# Reading a minibinder's interface with a RidA family protein

The surface this binder covers lies on a RidA family protein and consists mostly of loops, bordered by part of a helix. It offers a mixture of hydrophobic, polar and charged side chains.

Target sequence: MSSQIPCSPARWAGDLLNVAGQLGTAKGRGLVIADGDGRESQVTAQTRQALKNVLDIVEANGLTAADVVKTTVYLVKWADYDAMHAEYTKIFPSSSDDNPPARMTMAVHELWNNALVEIDCWAYRNNKA

Starting minibinder, 63 residues: NDYDDDLFESVTVYRARDKSGNIVYIVIARAKDGILYLLGIYDEKGERLYIDYSSDDYEFLPN

Co-folded model of the target and the binder:
């Protein structure tokens, strides 16, 4: 992403942290490329990296994945859903110990930087001991 | 581009043909840890293309 766009990685609104959309890019390194063949491998690698980027921002703000309450997943093709979802559930599985975030998934025409997937989220700062 | 060149062991520009027969230039970097990154895809005029990347969609050409 260009460093000249006025876009905070995240902003607090009261106890809610809004995390800007993340691509499968690494800061200073571009969009990740999988070693495996085909589109499925690229979706997998980009989803993994996008999720890492989201969680790095959440953690930089003192929260964890368990504090994420809402995610939005943007795909350029619906056919990519299963590869994205397989990686997503490694981070946000259904379990009795953690409620997964509410999620919206949608297909969009195009994403920045040749990306196949983008992910944003909201997290909540719970002040209970 | 705002990429941190200190992270890269090499950067290669590949000339390739897409499924429609168009020539594109695909810029790929290898980081020092061995991970590959796409830096951009460009047309023959040097304009940035925002098309998605899958290695299956391109025939890489010798140069």
């Amino acid at each position: 992403m260009s460093s000249q766009i006025p876009c905070s990685p995240a902003r607090w609104a009261g106890d809610l942290l809004n995390v800007a959309g993340q691509l499968g890019t690494a800061k200073g390194r571009g969009l990740v490329i999988a070693d495996g063949d085909g589109r499925e491998s690229q979706v997998t690698a980009q989803t993994r990296q996008a999720l890492k980027n989201v969680l790095d921002i959440v953690e930089a703000n003192g929260l964890t994945a368990a504090d994420v309450v809402k995610t939005t997943v943007y795909l350029v093709k619906w056919a990519d859903y299963d590869a994205m979802h397989a990686e997503y559930t490694k981070i946000f599985p259904s379990s009795s110990d953690d409620n997964p975030p509410a999620r919206m998934t949608m297909a969009v025409h195009e994403l920045w930087n040749n990306a196949l997937v983008e992910i944003d989220c909201w997290a909540y700062r719970n002040n209970k001991a | 581009n705002d990429y941190d060149d200190d992270l890269f062991e090499s950067v290669t520009v590949y000339r390739a043909r897409d499924k429609s027969g168009n020539i594109v230039y695909i810029v790929i970097a290898r980081a020092k840890d061995g991970i590959l990154y796409l830096l951009g895809i460009y047309d023959e005029k040097g304009e940035r293309l925002y098309i998605d990347y899958s290695s299956d969609d391109y025939e890489f050409l010798p140069n």

All structures and effects on binding described here are computed rather than measured. Each candidate is compared with the reference, the best design so far, and mutations always refer to the binder.

## L36Y + S55L

What would you expect from applying L36Y + S55L?

Prediction: Weaker binding, likely. The mutations put an aromatic ring on the third strand and a hydrophobic side chain in a loop. Neither this candidate nor the start docks convincingly, so contacts cannot explain the decline.

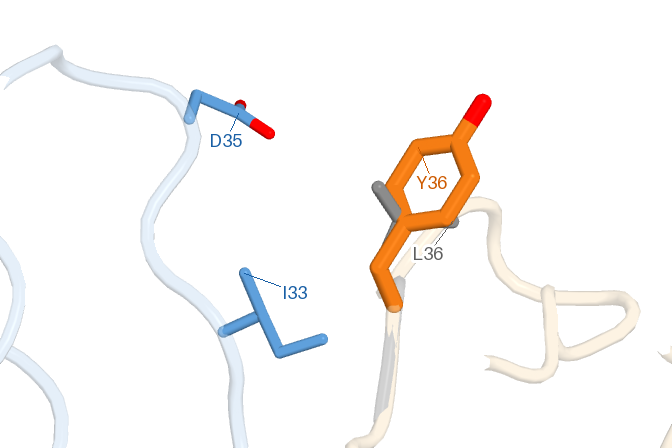
L36Y beside target Ile33 and Asp35, with the old side chain gray, the new one orange and target residues blue. These views use one predicted model apiece and draw its polar contacts as dashes; the discussion ignores those that don't recur across predictions.

## Y53I

Is binding lost with Y53I?

Prediction: Yes, binding declines. A loop tyrosine gives up its ring and hydroxyl, but without a reliable model of the complex, their role is unclear.

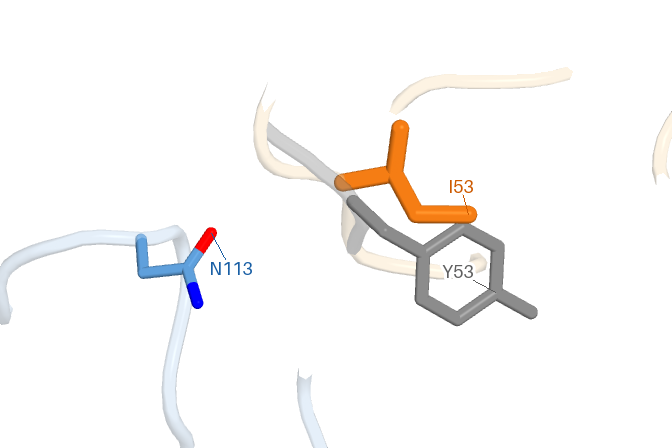
Y53I near target Asn113, with the old binder laid onto the new pose.

## Y3D

Does the Y3D candidate bind less well than the reference?

Prediction: No, about as well. The first helix gains a negative charge, and the binder's placement remains uncertain.

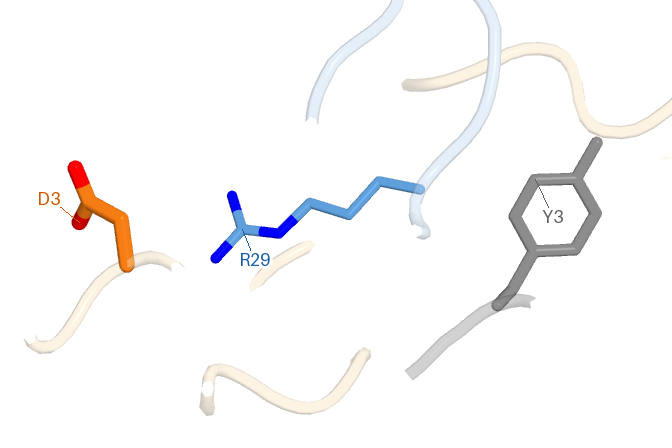
Y3D near target Arg29, with the old binder laid onto the new pose.

## L39V

Would swapping the reference for L39V improve our design?

Prediction: No, a setback. Valine generally suits strands, yet shortening this third-strand side chain does not help, and there is no dependable pose to show why. The start remains the reference.

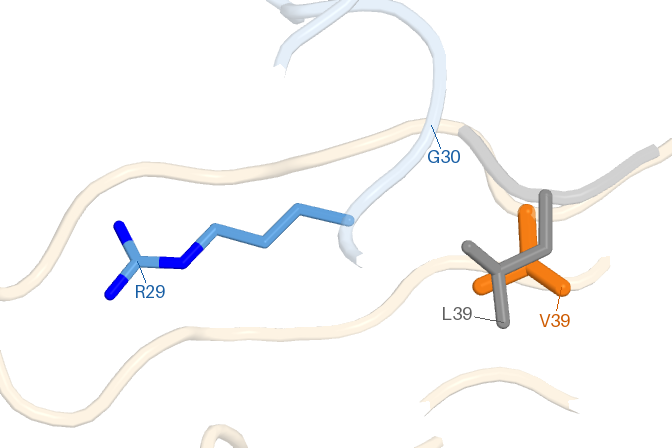
L39V beside target Arg29 and Gly30.

## L36R

Is binding diminished in the L36R candidate?

Prediction: No, it is enhanced, and the complex now has a credible arrangement. On the third strand, binder Arg36 rests against target Ile33, pairs backbones with it, and hydrogen bonds to the backbone of target Ala34.

Arginine plausibly fits because it combines a long stem for packing with a tip that donates hydrogen bonds. Tyrosine here fares worse, though it comes with a second mutation. L36R is carried forward.

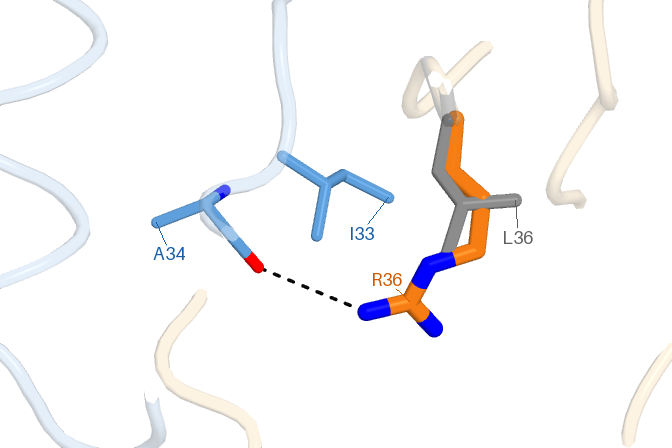
L36R beside target Ile33 and Ala34.

## S55K

What would you expect from adding S55K?

Prediction: Roughly unchanged binding. Binder Ser55 only grazes target Asp37 and Gly38, whereas lysine lies against Asp37 and makes both a salt bridge and a backbone hydrogen bond with it. The cost of immobilizing and dehydrating lysine may cancel those gains.

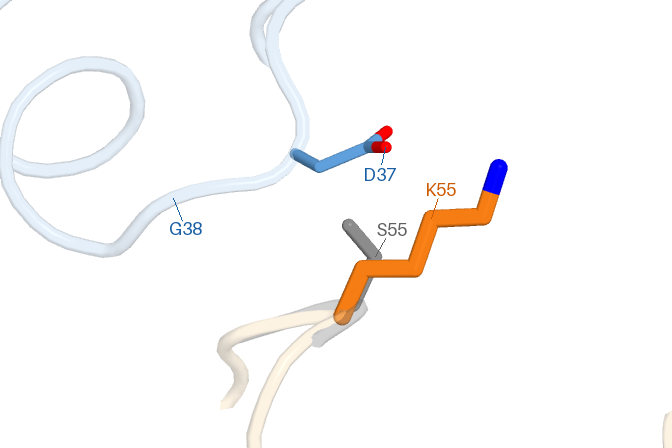
S55K beside target Asp37 and Gly38.

## D52A + S55P

Is binding lost with D52A + S55P?

Prediction: No, it is strengthened. Binder position 52 loses its salt bridge to target Arg39 but stays against target Leu116, while Pro55 settles onto target Asp37 and Gln42. Binder Tyr53 gains a backbone hydrogen bond with target Asn114, and binder Phe8 and Tyr37 leave target Lys27.

Proline may stiffen the loop in a useful shape, and alanine may suit its hydrophobic neighbor, but their effects cannot be separated. Both join the reference.

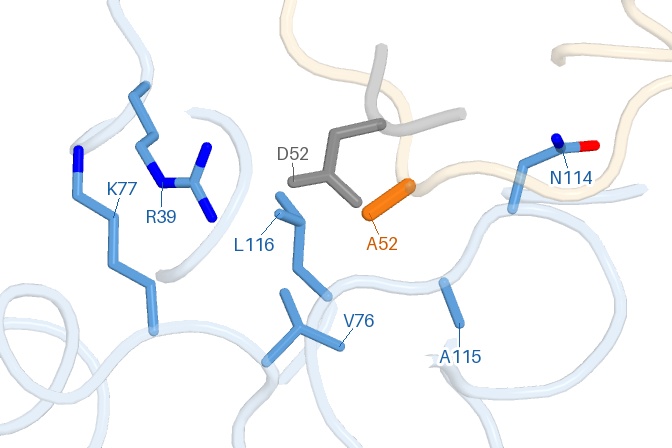
D52A among target Arg39, Val76, Lys77, Asn114, Ala115 and Leu116.

## Y37N + L39E

Does Y37N + L39E bind less well than the reference?

Prediction: Yes, far less well, and the binder no longer docks reliably. In the reference, binder Tyr37 spreads across target Ala26 and Arg29 through Val32, while binder Leu39 merely brushes Arg29. Losing the broad ring is a plausible cause, although the new charge on the strand could also contribute.

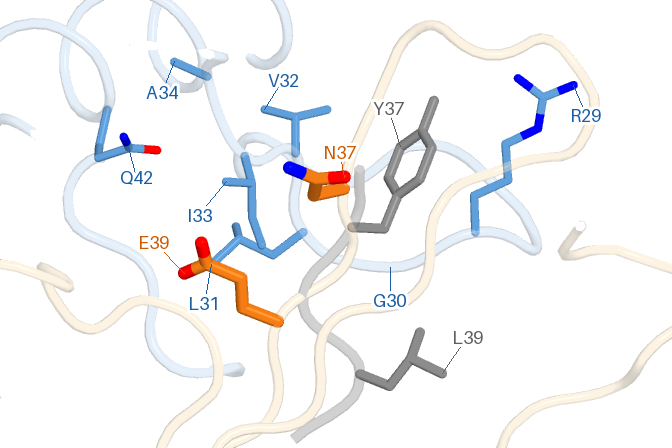
Y37N + L39E laid onto the earlier pose, beside target Arg29 through Ala34 and Gln42.

## Y3S + L39Y

Would switching to Y3S + L39Y improve our design?

Prediction: No, a large setback. Binder Tyr3 leans on target Arg29 and Leu39 touches it lightly, but neither replacement holds a stable contact. A new hydrogen bond from binder Tyr37 to that arginine apparently cannot make up for the lost packing.

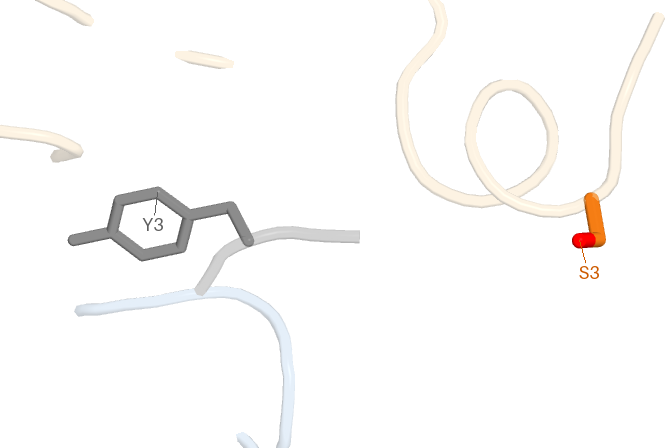
Y3S with the old binder laid onto the new pose and no target residue close enough to draw.

## Y53H + D56L

Is binding diminished with Y53H + D56L?

Prediction: Yes, greatly. Binder Tyr53 packs against target Ile33 and pairs backbones with Asn114, whereas histidine only skims target Glu110 and Asn114. Binder position 56 trades a hydrogen bond to the backbone of target Arg39 for packing against Arg39 and Gln42.

The effects spread. Binder Arg48 and Ile51 lose their bonds to target Asn114, and Ala52 leaves target Leu116, although binder Tyr50 gains backbone bonds with target Asn113 and Asn114. This suggests the whole loop shifts into a poorer fit.

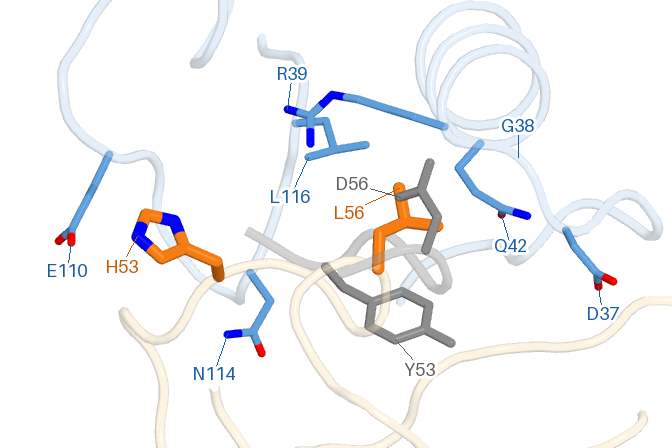
Y53H + D56L among target residues including Arg39, Gln42, Glu110 and Asn114.

## L38H + Y53L

What would you expect from applying L38H + Y53L?

Prediction: Much weaker binding, likely, with no trustworthy pose. In the reference, binder Leu38 pairs its strand backbone with target Leu31 and nestles among target Leu31, Ile33 and Asn114. Binder Tyr53 also covers Ile33. A polar histidine and a smaller leucine may together undermine this largely hydrophobic cluster.

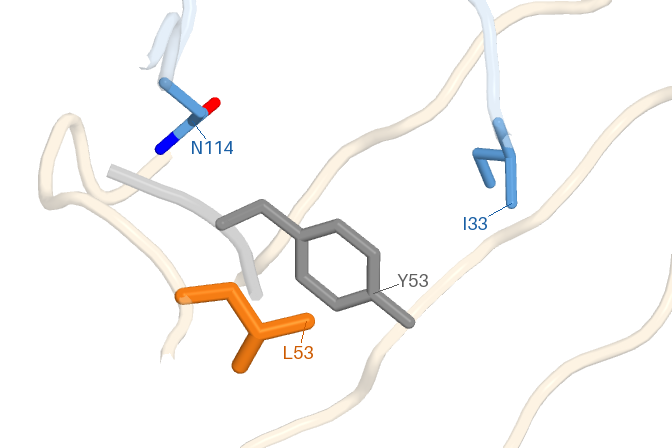
Y53L laid onto the earlier pose, beside target Ile33 and Asn114.

## L7D

Is binding lost with L7D?

Prediction: No, it is preserved. Binder Leu7, in the first helix, hardly reaches target Gly28 and Arg29. Aspartate packs against that arginine and forms a salt bridge, but brings no clear benefit, perhaps because water competes for both charges.

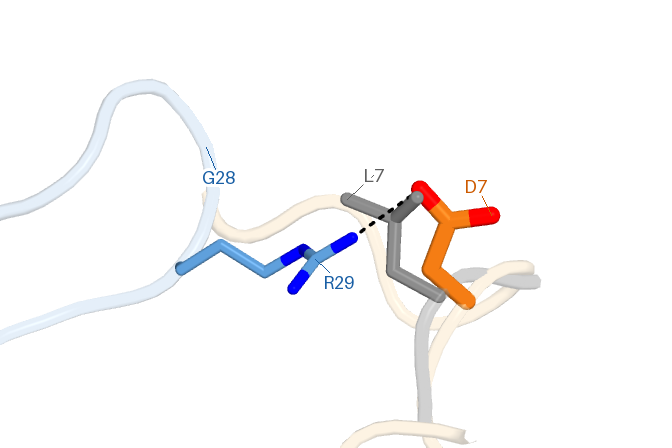
L7D beside target Gly28 and Arg29.

## I51R

Does the I51R candidate bind less well than the reference?

Prediction: No, about as well. Either residue at this loop position makes a backbone hydrogen bond to target Asn114, which may explain why such different side chains are tolerated.

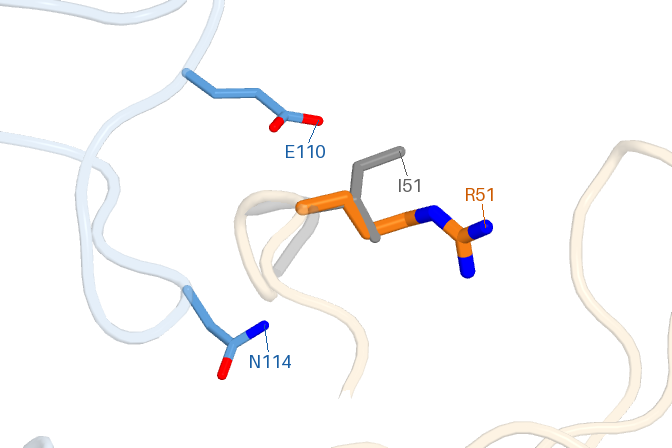
I51R beside target Glu110 and Asn114.

## I41M + S54E

Would swapping the reference for I41M + S54E improve our design?

Prediction: No, it is a lateral change. Binder Met41, on the third strand, meets target Asn114 as isoleucine does, and binder Glu54 adds a salt bridge to its packing with target Arg39. Binder Phe8 and Tyr37 regain target Lys27, but Arg48 loses its bond to target Asn114. These changes may offset one another.

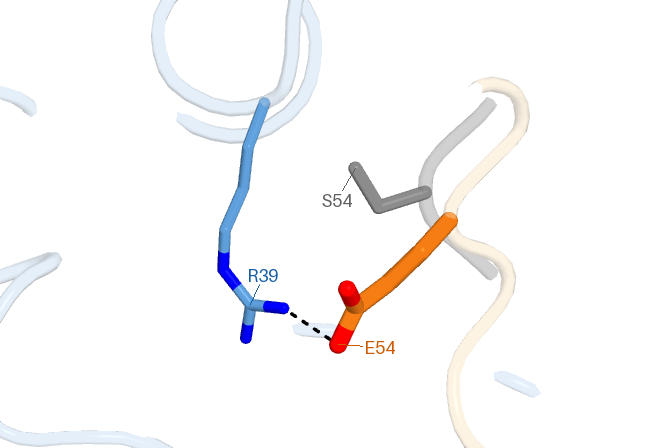
S54E beside target Arg39.

## I51T + D56N

Is binding diminished with I51T + D56N?

Prediction: No, it is essentially undiminished. Binder Thr51 keeps the backbone bond to target Asn114. Binder position 56 moves its hydrogen bond from the backbone of target Arg39 to that of Asp37, which it also rests against. The reference remains L36R + D52A + S55P.

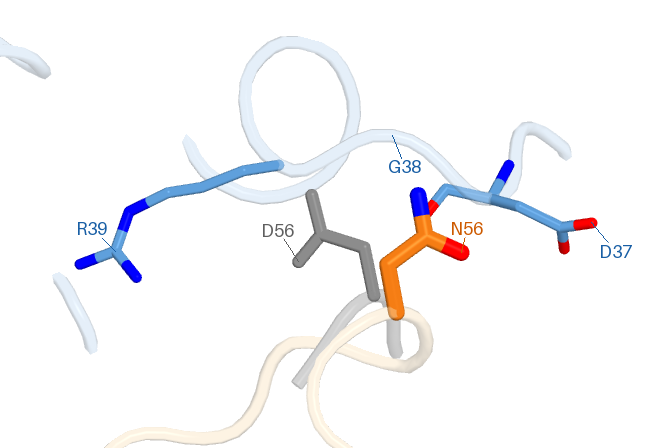
D56N beside target Asp37, Gly38 and Arg39.

## A31D + I51S

What would you expect from adding A31D + I51S?

Prediction: Stronger binding, probably. Binder Ala31, on the second strand, has no lasting contact, whereas aspartate forms a salt bridge with target Arg29. Binder Ser51 retains the backbone bond to target Asn114. The new charge pair is a tempting explanation, but neither mutation is tested alone. Both are kept.

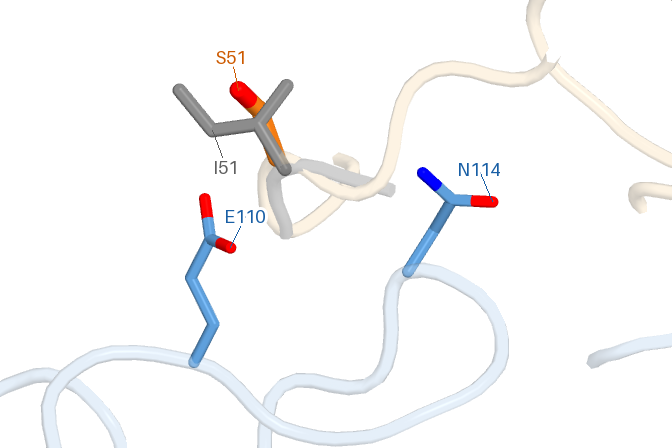
I51S beside target Glu110 and Asn114.

## The resulting design

The best design of the series carries A31D + L36R + I51S + D52A + S55P. It has a confidently modelled interface and is predicted to bind far better than the start.

Final sequence: NDYDDDLFESVTVYRARDKSGNIVYIVIARDKDGIRYLLGIYDEKGERLYSAYSPDDYEFLPN

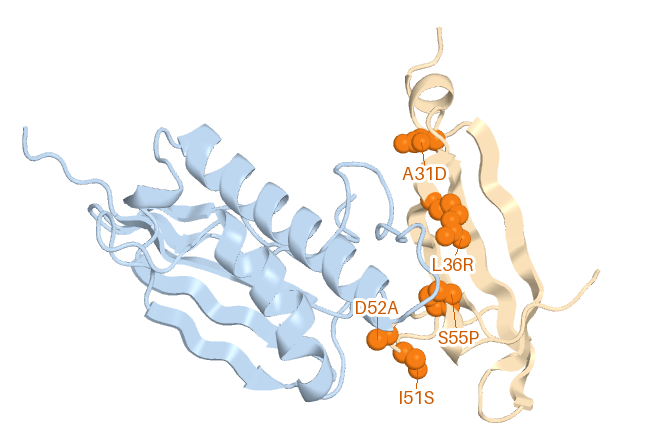
The final complex, with the target pale blue, the binder pale orange and side chains that differ from the start as orange spheres.

## What this target wants from a binder

The predictions favor a strand that pairs with the backbone of target Leu31 and Ile33 while covering the nearby side chains. In the binder, that means arginine at 36, a broad aromatic at 37 and a hydrophobic residue at 38, although only the arginine's benefit is isolated.

They also favor a binder loop that hydrogen bonds to target Asn114 and reaches Leu116, Arg39 and Gln42. The preferred loop has alanine at 52, tyrosine at 53, proline at 55 and a small polar residue at 56, while position 51 accepts varied side chains. Around target Arg29, the best design supplies packing from Leu7, Phe8 and Tyr37, plus an acidic residue at 31.

The models argue against replacing binder Tyr53 or Leu39, since every candidate that does so falls behind, and against making binder positions 37 and 38 more polar, though that evidence comes from paired mutations. They also caution against counting on salt bridges, as those added at binder positions 7, 54 and 55 leave predicted binding about the same.